Fitting a nanobody to the basic surface of ribosomal protein uS17

The site on small ribosomal subunit protein uS17 presents a mixed chemical problem. Its strands expose hydrophobic side chains, while lysine and arginine crowd the neighbouring loops and helical segment. A binder must cover the nonpolar surface while accommodating the flexible, positively charged groups around it.

The target sequence is MREGKRKNMSNKKVLTGIVVDAKCDKTIKVMVSRMIMHKTYKKIVKKRKNYVVHDEHNQYKCGDVVKIQEHIPISATKRWIVI

The starting design, a nanobody, is QVQLQESGGGLVMTGGSLRLSCAVSGRTDGLLIMAWFRQAPGKEREFVSGMNADDDSTYSADSVKDRFTISRDKTKNTVYLQMNSLKPEDTAVYYCAALVAVLFDSSGTSRPVAYWGQGTQVTVSS

Computed backbone of the complex, before any changes:
């Protein structure tokens, strides 16, 4: 028995990127690049963007691949959490 | 699979320049990011410079952004790191890394995987 599946998955976007800074306590910077499939035209790839992300347990280091999710602000600058 | 091989490291004097190369082979059709990281003895790995594969936009660590430039040659599947004005604190093993989308889950979300090279030594002497 695995955890229950969520039907009608939420509009909550999860981004995946690589950690490019992990020097600060409970805070990482993540570089994200995405592919977005456009059904009518060829895929359109959006720009890179760096995110300031909360890492509650200081688990991640530069070079790690992480998933991040938008969250209610944890601090003045952190609106993303690592999941 | 993606395979990365760095080259171009060596010994250089303070103020000198080196150009590192990273040859990329294998399945590259999902390439998202190419990046350079480095690790000095006794220190944690740190980010140096990265490039978005779709538009070639770049981002570099503050400590190197005036001196190091990432670039690539798409026809050779090769990524470069031009290092100018080298300092002793730049001494490290330099690693090339690639973030590659593995297409699909049932929701259509890509799942990226990181690939790493073996590293090339850069030594900057005073």
């Amino acid at each position: 028995m695995r955890e229950g599946k969520r039907k009608n998955m939420s509009n909550k976007k999860v981004l995946t990127g690589i950690v490019v800074d992990a020097k600060c306590d409970k805070t990482i910077k993540v570089m994200v690049s995405r592919m977005i499939m456009h059904k009518t035209y060829k895929k359109i790839v959006k720009k890179r963007k760096n995110y300031v992300v909360h890492d509650e347990h200081n688990q991640y280091k530069c070079g790690d691949v992480v998933k991040i999710q938008e969250h209610i602000p944890i601090s003045a600058t952190k609106r993303w959490i690592v999941i | 699979q993606v395979q990365l091989q760095e080259s171009g490291g060596g010994l250089v004097m303070t103020g000198g320049s080196l150009r590192l190369s990273c040859a990329v082979s294998g399945r590259t059709d999902g390439l998202l990011i190419m990046a350079w990281f480095r690790q000095a003895p006794g220190k944690e790995r740190e980010f140096v410079s990265g490039m978005n594969a779709d538009d070639d936009s770049t981002y570099s660590a503050d400590s190197v952004k005036d001196r190091f430039t990432i670039s690539r040659d798409k026809t050779k599947n090769t990524v470069y790191l031009q290092m100018n004005s080298l300092k002793p604190e730049d001494t490290a093993v330099y690693y090339c890394a690639a973030l590659v989308a593995v297409l699909f889950d049932s929701s259509g979300t890509s799942r990226p995987v990181a690939y790493w090279g073996q590293g090339t030594q850069v030594t900057v002497s005073s």

Residues are numbered sequentially along each chain, without an antibody numbering scheme. All structures here are computed, and every judgement of binding rests on prediction, not measurement.

Initially, the binder's Leu32 and Ile33 in CDR1 cover target Met35, Met31 and Ser33. In CDR2, Asn52 hydrogen-bonds to target Ser33, and Tyr59 lies against Val20 and Asn50. Leu99 in CDR3 rests on target Gly17 and Val65, and the framework extends the interface towards Lys61 and Asp64.

The first variant combines Ile33Tyr with Tyr59Phe and is expected to be a weaker binder than the start. It yields no reliable pose, so the fate of the original contacts is unknown. One mutation adds bulk and the other removes a hydroxyl, but their effects cannot be separated here.

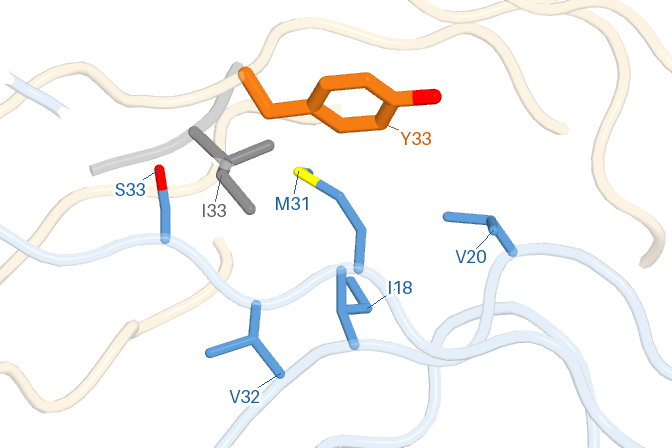
Ile33Tyr beside target Met31, Val32 and Ser33, with the old side chain in gray, the new one in orange and target residues in blue. Only one of the repeated predictions is pictured each time, with dashes for its possible hydrogen bonds; some don't hold up in repeat predictions, and the text doesn't count them.

Ala101Glu, in CDR3, is expected to give a stronger binder and becomes the best design so far. The alanine only grazed target Met35, and the glutamate finds no steady partner. The pose shifts, and binder Arg45 loses its salt bridge to target Asp64. The contacts do not explain the gain, although added negative charge may suit so basic a target.

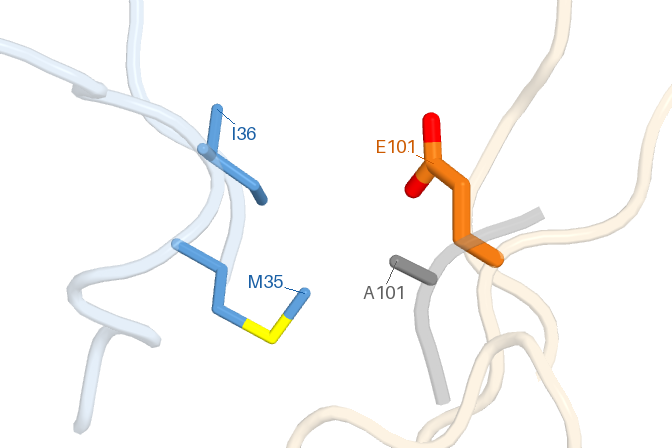
Ala101Glu with target Met35 and Ile36.

With Asp54Phe in CDR2, predicted binding is essentially unchanged, and the mutation is set aside. The aspartate lay against target Met35 and formed a salt bridge with Lys49, whereas the phenylalanine merely brushes Ser33 and Met35. That salt bridge therefore appears dispensable.

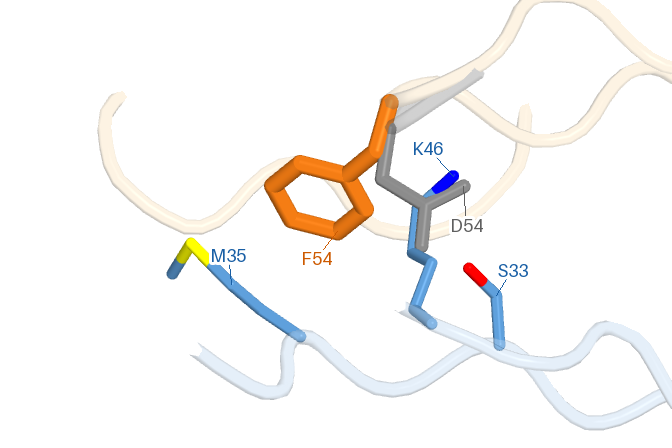
Asp54Phe with target Ser33, Met35 and Lys46, the old binder overlaid on the new pose.

Gly30Arg likewise leaves the expected strength about where it was and is not kept. Neither residue at this CDR1 position makes a lasting contact with the target, which probably explains the indifference.

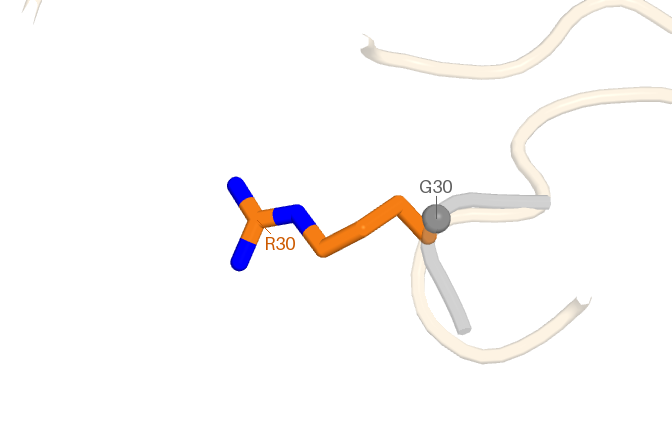
Gly30Arg, with no target residue near enough to be drawn.

Leu99Trp is expected to make a much weaker binder. The leucine fitted against target Gly17 and Val65, but with tryptophan no dependable pose emerges. Glycine lets a partner approach the strand backbone closely, and such a fit may leave no room for an indole ring.

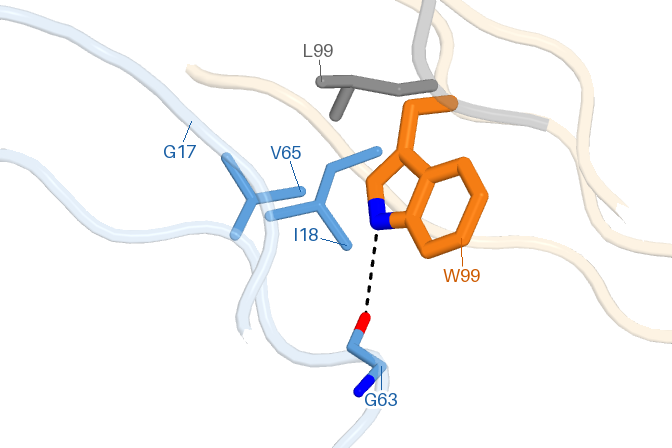
Leu99Trp with target Gly17, Ile18, Gly63 and Val65.

Tested alone, Tyr59Phe is predicted to weaken binding. In the best design so far, the tyrosine touches target Val20 and Asn50 and hydrogen-bonds to Lys29, while phenylalanine retains only the Asn50 contact. The hydroxyl probably helps to seat the ring as well as supplying a polar bond.

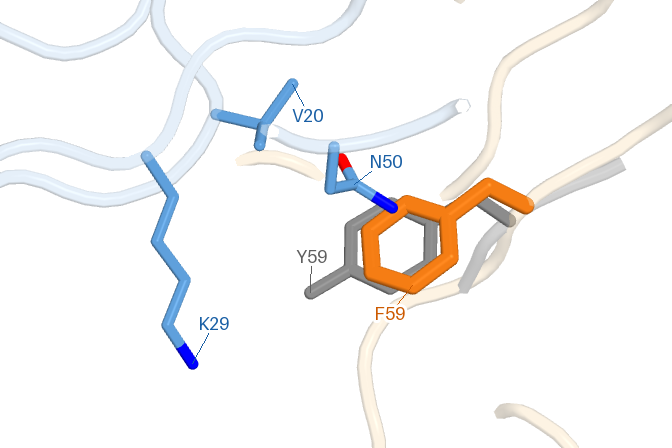
Tyr59Phe with target Val20, Lys29 and Asn50.

Pairing Ile33Met with Asp55Arg produces what is expected to be a far weaker binder, and its pose is uncertain. The isoleucine had covered target Ile18, Met31, Val32 and Ser33, and the CDR2 aspartate had paired with Arg34 and Lys49. Losing a branched side chain or reversing a charge beside basic residues could each be responsible.

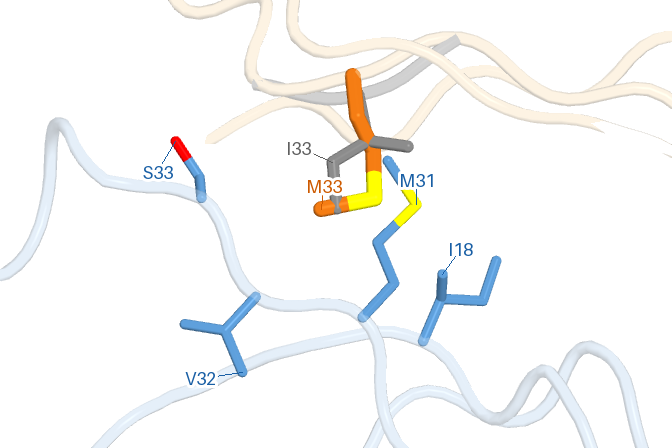
Ile33Met with target Ile18, Met31, Val32 and Ser33, the variant overlaid on the earlier design's pose.

Asp54Phe returns alongside Thr109Arg in CDR3, and this variant is expected to be a stronger binder. Both mutations join Glu101 in the best design so far. Phe54 again gives up the salt bridge to target Lys49, but now lies against Arg34 and Met35. Binder Leu32 and Thr58 gain backbone hydrogen bonds to target Ser33 and Lys49 respectively, and binder Pro112 reaches Val65. Since Asp54Phe alone was neutral, Arg109 seems to contribute in this pairing, though presumably indirectly: like the threonine, it has no steady target contact.

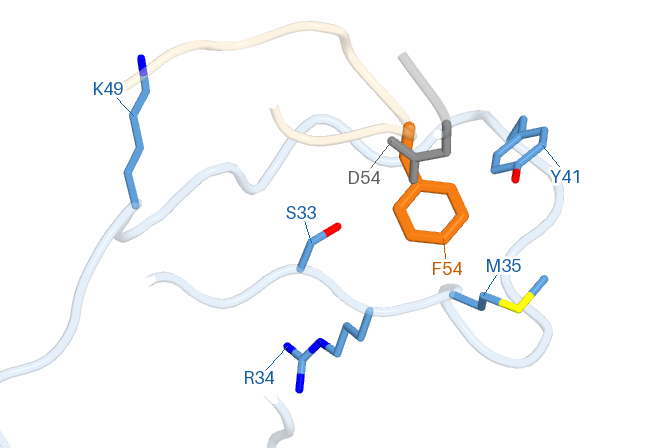
Asp54Phe with target Ser33, Arg34, Met35, Tyr41 and Lys49.

A stronger binder is also expected from Asn52Asp, which is carried forward. The aspartate preserves the hydrogen bond to target Ser33, and it now touches Arg34 and hydrogen-bonds to its backbone. A carboxylate is a good acceptor for a backbone NH, and its charge plausibly suits the nearby arginine. Binder Leu32 settles onto target Met35 and Ile36, and Glu44 pairs with Lys61, while binder Ile33 leaves Ile18 and the recent Thr58 and Pro112 contacts lapse.

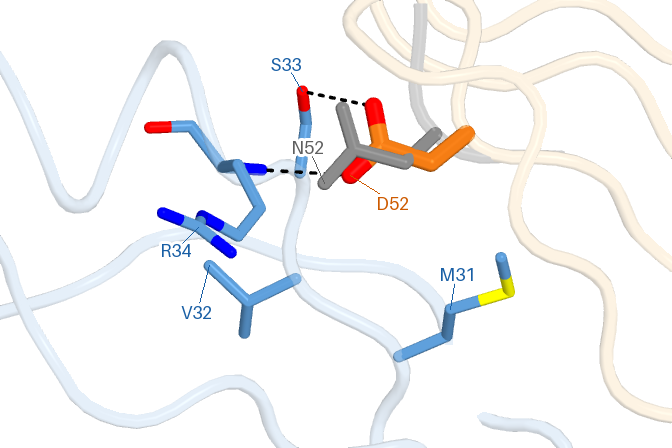
Asn52Asp with target Met31, Val32, Ser33 and Arg34.

Glu101Gly sharply lowers the predicted binding strength. By this stage the glutamate forms a salt bridge with target Lys39, whereas glycine makes no steady contact. Binder Leu32 also comes away from target Ser33, Met35 and Ile36, and new CDR2 contacts with Lys46 and Arg48 do not compensate. The glutamate may thus help hold the binder against the helical segment.

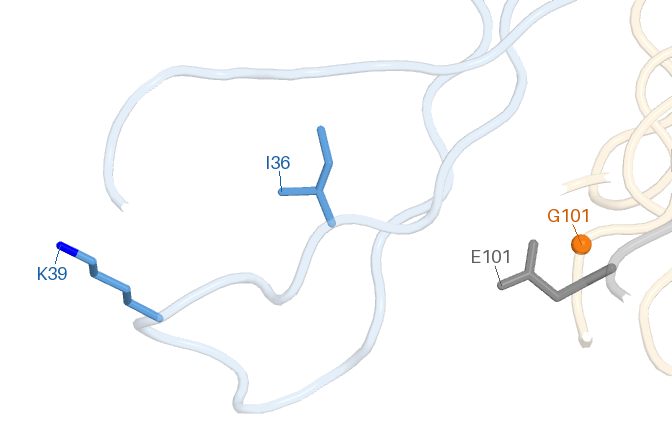
Glu101Gly with target Ile36 and Lys39.

The Ile33Thr variant is expected to be a much weaker binder, and no trustworthy pose is found for it. Threonine is branched like isoleucine but is smaller and polar, so it probably cannot reproduce the packing against target Met31, Val32 and Ser33.

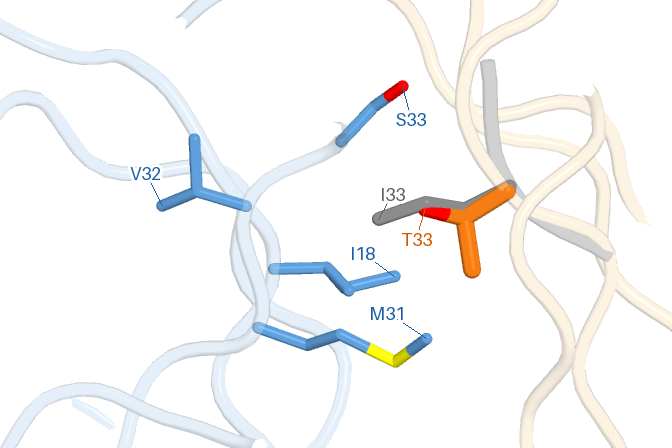
Ile33Thr with target Ile18, Met31, Val32 and Ser33, the variant overlaid on the earlier design's pose.

Asp52Met and Tyr59Ile together bring a large predicted loss. Met52 spreads over target Met31, Val32, Ser33 and Lys49 but loses the aspartate's hydrogen bonds. Ile59 exchanges target Val20 for Met31 and gives up the hydrogen bond that the tyrosine now makes to Asn50. Binder Leu32 leaves target Met35 and Ile36, and the Glu101 salt bridge breaks. Nonpolar packing seems a poor replacement for these polar bonds, though neither mutation can be singled out.

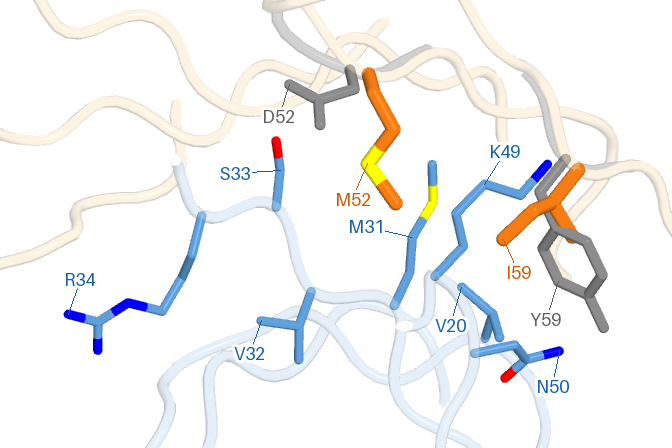
Asp52Met and Tyr59Ile with target Val20, Met31, Ser33, Arg34, Lys49 and Asn50.

For Leu99Arg the expectation is a far weaker binder. No convincing pose remains to replace the leucine's fit on target Gly17 and Val65. Arginine is charged and, like tryptophan, larger than leucine, which suggests that this spot needs a compact nonpolar group.

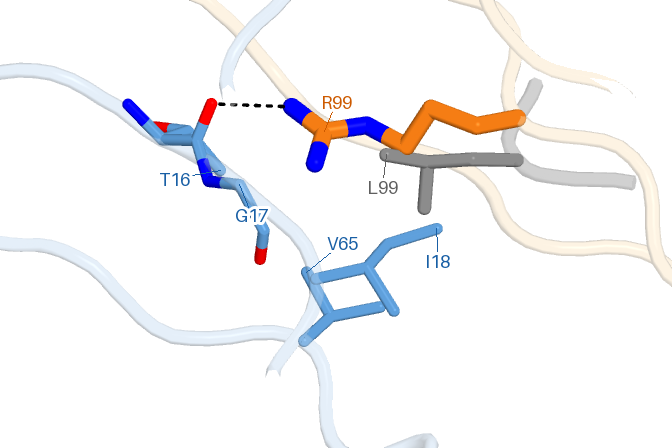
Leu99Arg with target Thr16, Gly17, Ile18 and Val65.

Tyr59Trp is expected to bind much more weakly. The indole touches target Met31 and keeps Lys49, but loses Val20 and Asn50, including the hydrogen bond. Binder Asp55 also parts from target Lys47. Taken with the phenylalanine variant, this implies that an aromatic ring is insufficient without tyrosine's shape and hydroxyl.

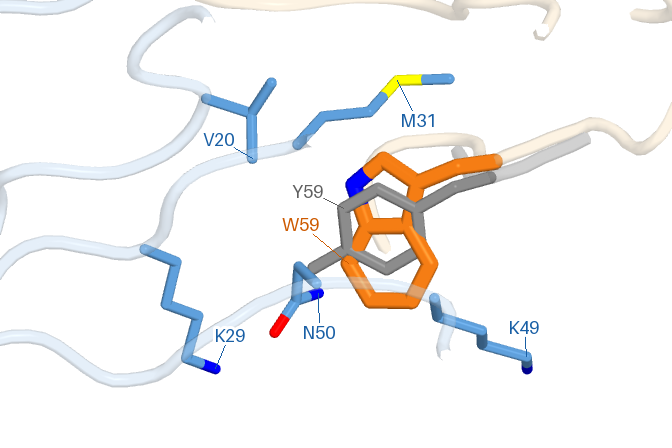
Tyr59Trp with target Val20, Lys29, Met31, Lys49 and Asn50.

Predicted binding also falls steeply with Asp55His. The salt bridge to target Lys47 gives way to packing on Val45 and Lys46 and a hydrogen bond to the Lys46 backbone. Other CDR2 residues pick up target Lys46 and Arg48, while binder Asp52 loses its packing on Ser33 and Leu32 leaves Met35 and Ile36. The negative charge may be what keeps this loop in register.

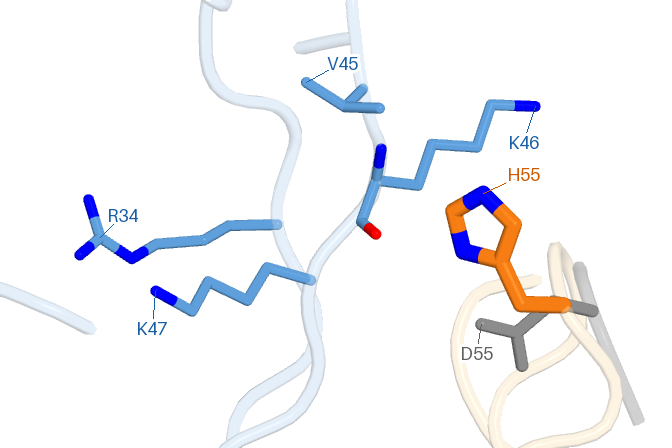
Asp55His with target Arg34, Val45, Lys46 and Lys47.

A variant carrying Ile33Met and Glu101Phe is expected to be a much weaker binder and cannot be placed reliably on the target. It alters the side chain covering target Met31 to Ser33 and removes the partner of Lys39. Both positions were sensitive to single mutations, so either change could account for the result.

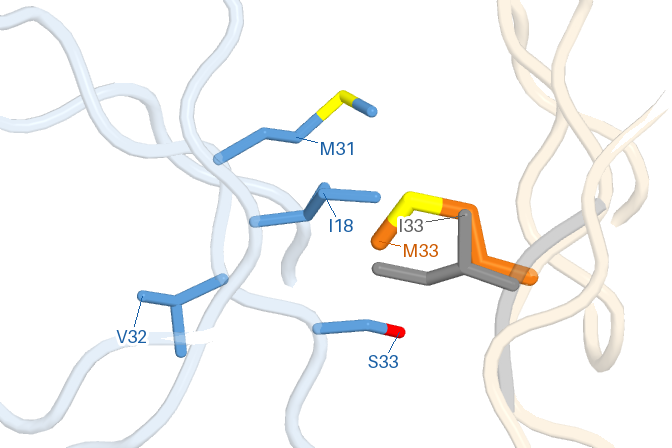
Ile33Met with target Ile18, Met31, Val32 and Ser33.

Combining Ile33Tyr with Phe54His gives a far weaker expected binder. Tyr33 keeps target Met31 and Ser33 but loses Val32, and His54 keeps Met35 but loses Arg34. Binder Leu32 again withdraws from target Met35 and Ile36. The fit around the helical segment appears to loosen, although the share of each mutation is unknown.

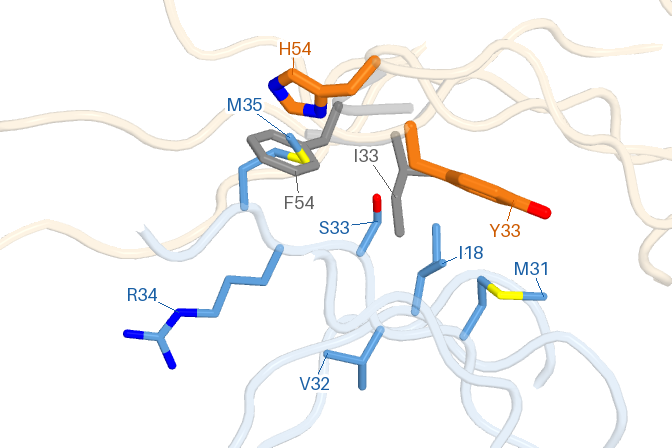
Ile33Tyr and Phe54His with target Ile18, Met31, Val32, Ser33, Arg34 and Met35.

The best design overall therefore carries Asn52Asp, Asp54Phe, Ala101Glu and Thr109Arg. It is expected to be a much stronger binder than the start, and its interface is predicted with confidence.

Its sequence is QVQLQESGGGLVMTGGSLRLSCAVSGRTDGLLIMAWFRQAPGKEREFVSGMDAFDDSTYSADSVKDRFTISRDKTKNTVYLQMNSLKPEDTAVYYCAALVEVLFDSSGRSRPVAYWGQGTQVTVSS

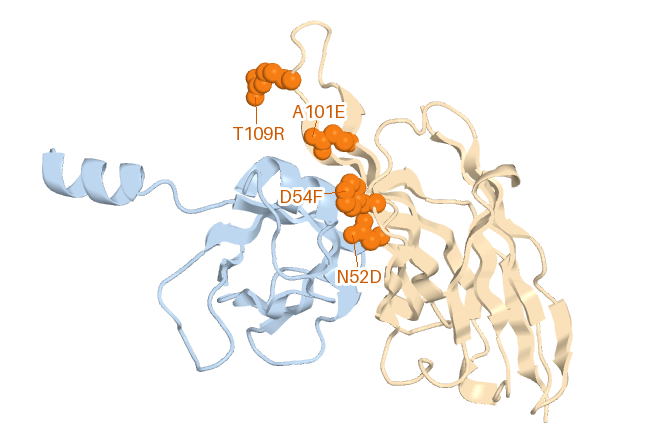
The final complex, with the target in pale blue, the binder in pale orange and the side chains that differ from the start as orange spheres.

Against this target, the predictions favor a closely fitted nonpolar core bordered by acidic side chains. The core uses the binder's Ile33 on target Met31 to Ser33, Leu99 on Gly17 and Val65, and Leu32 on Met35 and Ile36, supported by framework Phe37, Phe47 and Trp116, which were never varied. Around it, the favored binder residues are Asp52 for target Ser33 and the Arg34 backbone, Asp55 for Lys47, Glu101 for Lys39, and Tyr59 with its hydroxyl for Val20 and Asn50. Not every acid is needed, since position 54 accepts phenylalanine, which is favored in company with Arg109. The predictions argue against bulk or charge at binder position 99, a smaller polar residue at 33, other aromatic rings at 59, and removing the negative charge at 55 or 101, even where new contacts form in exchange.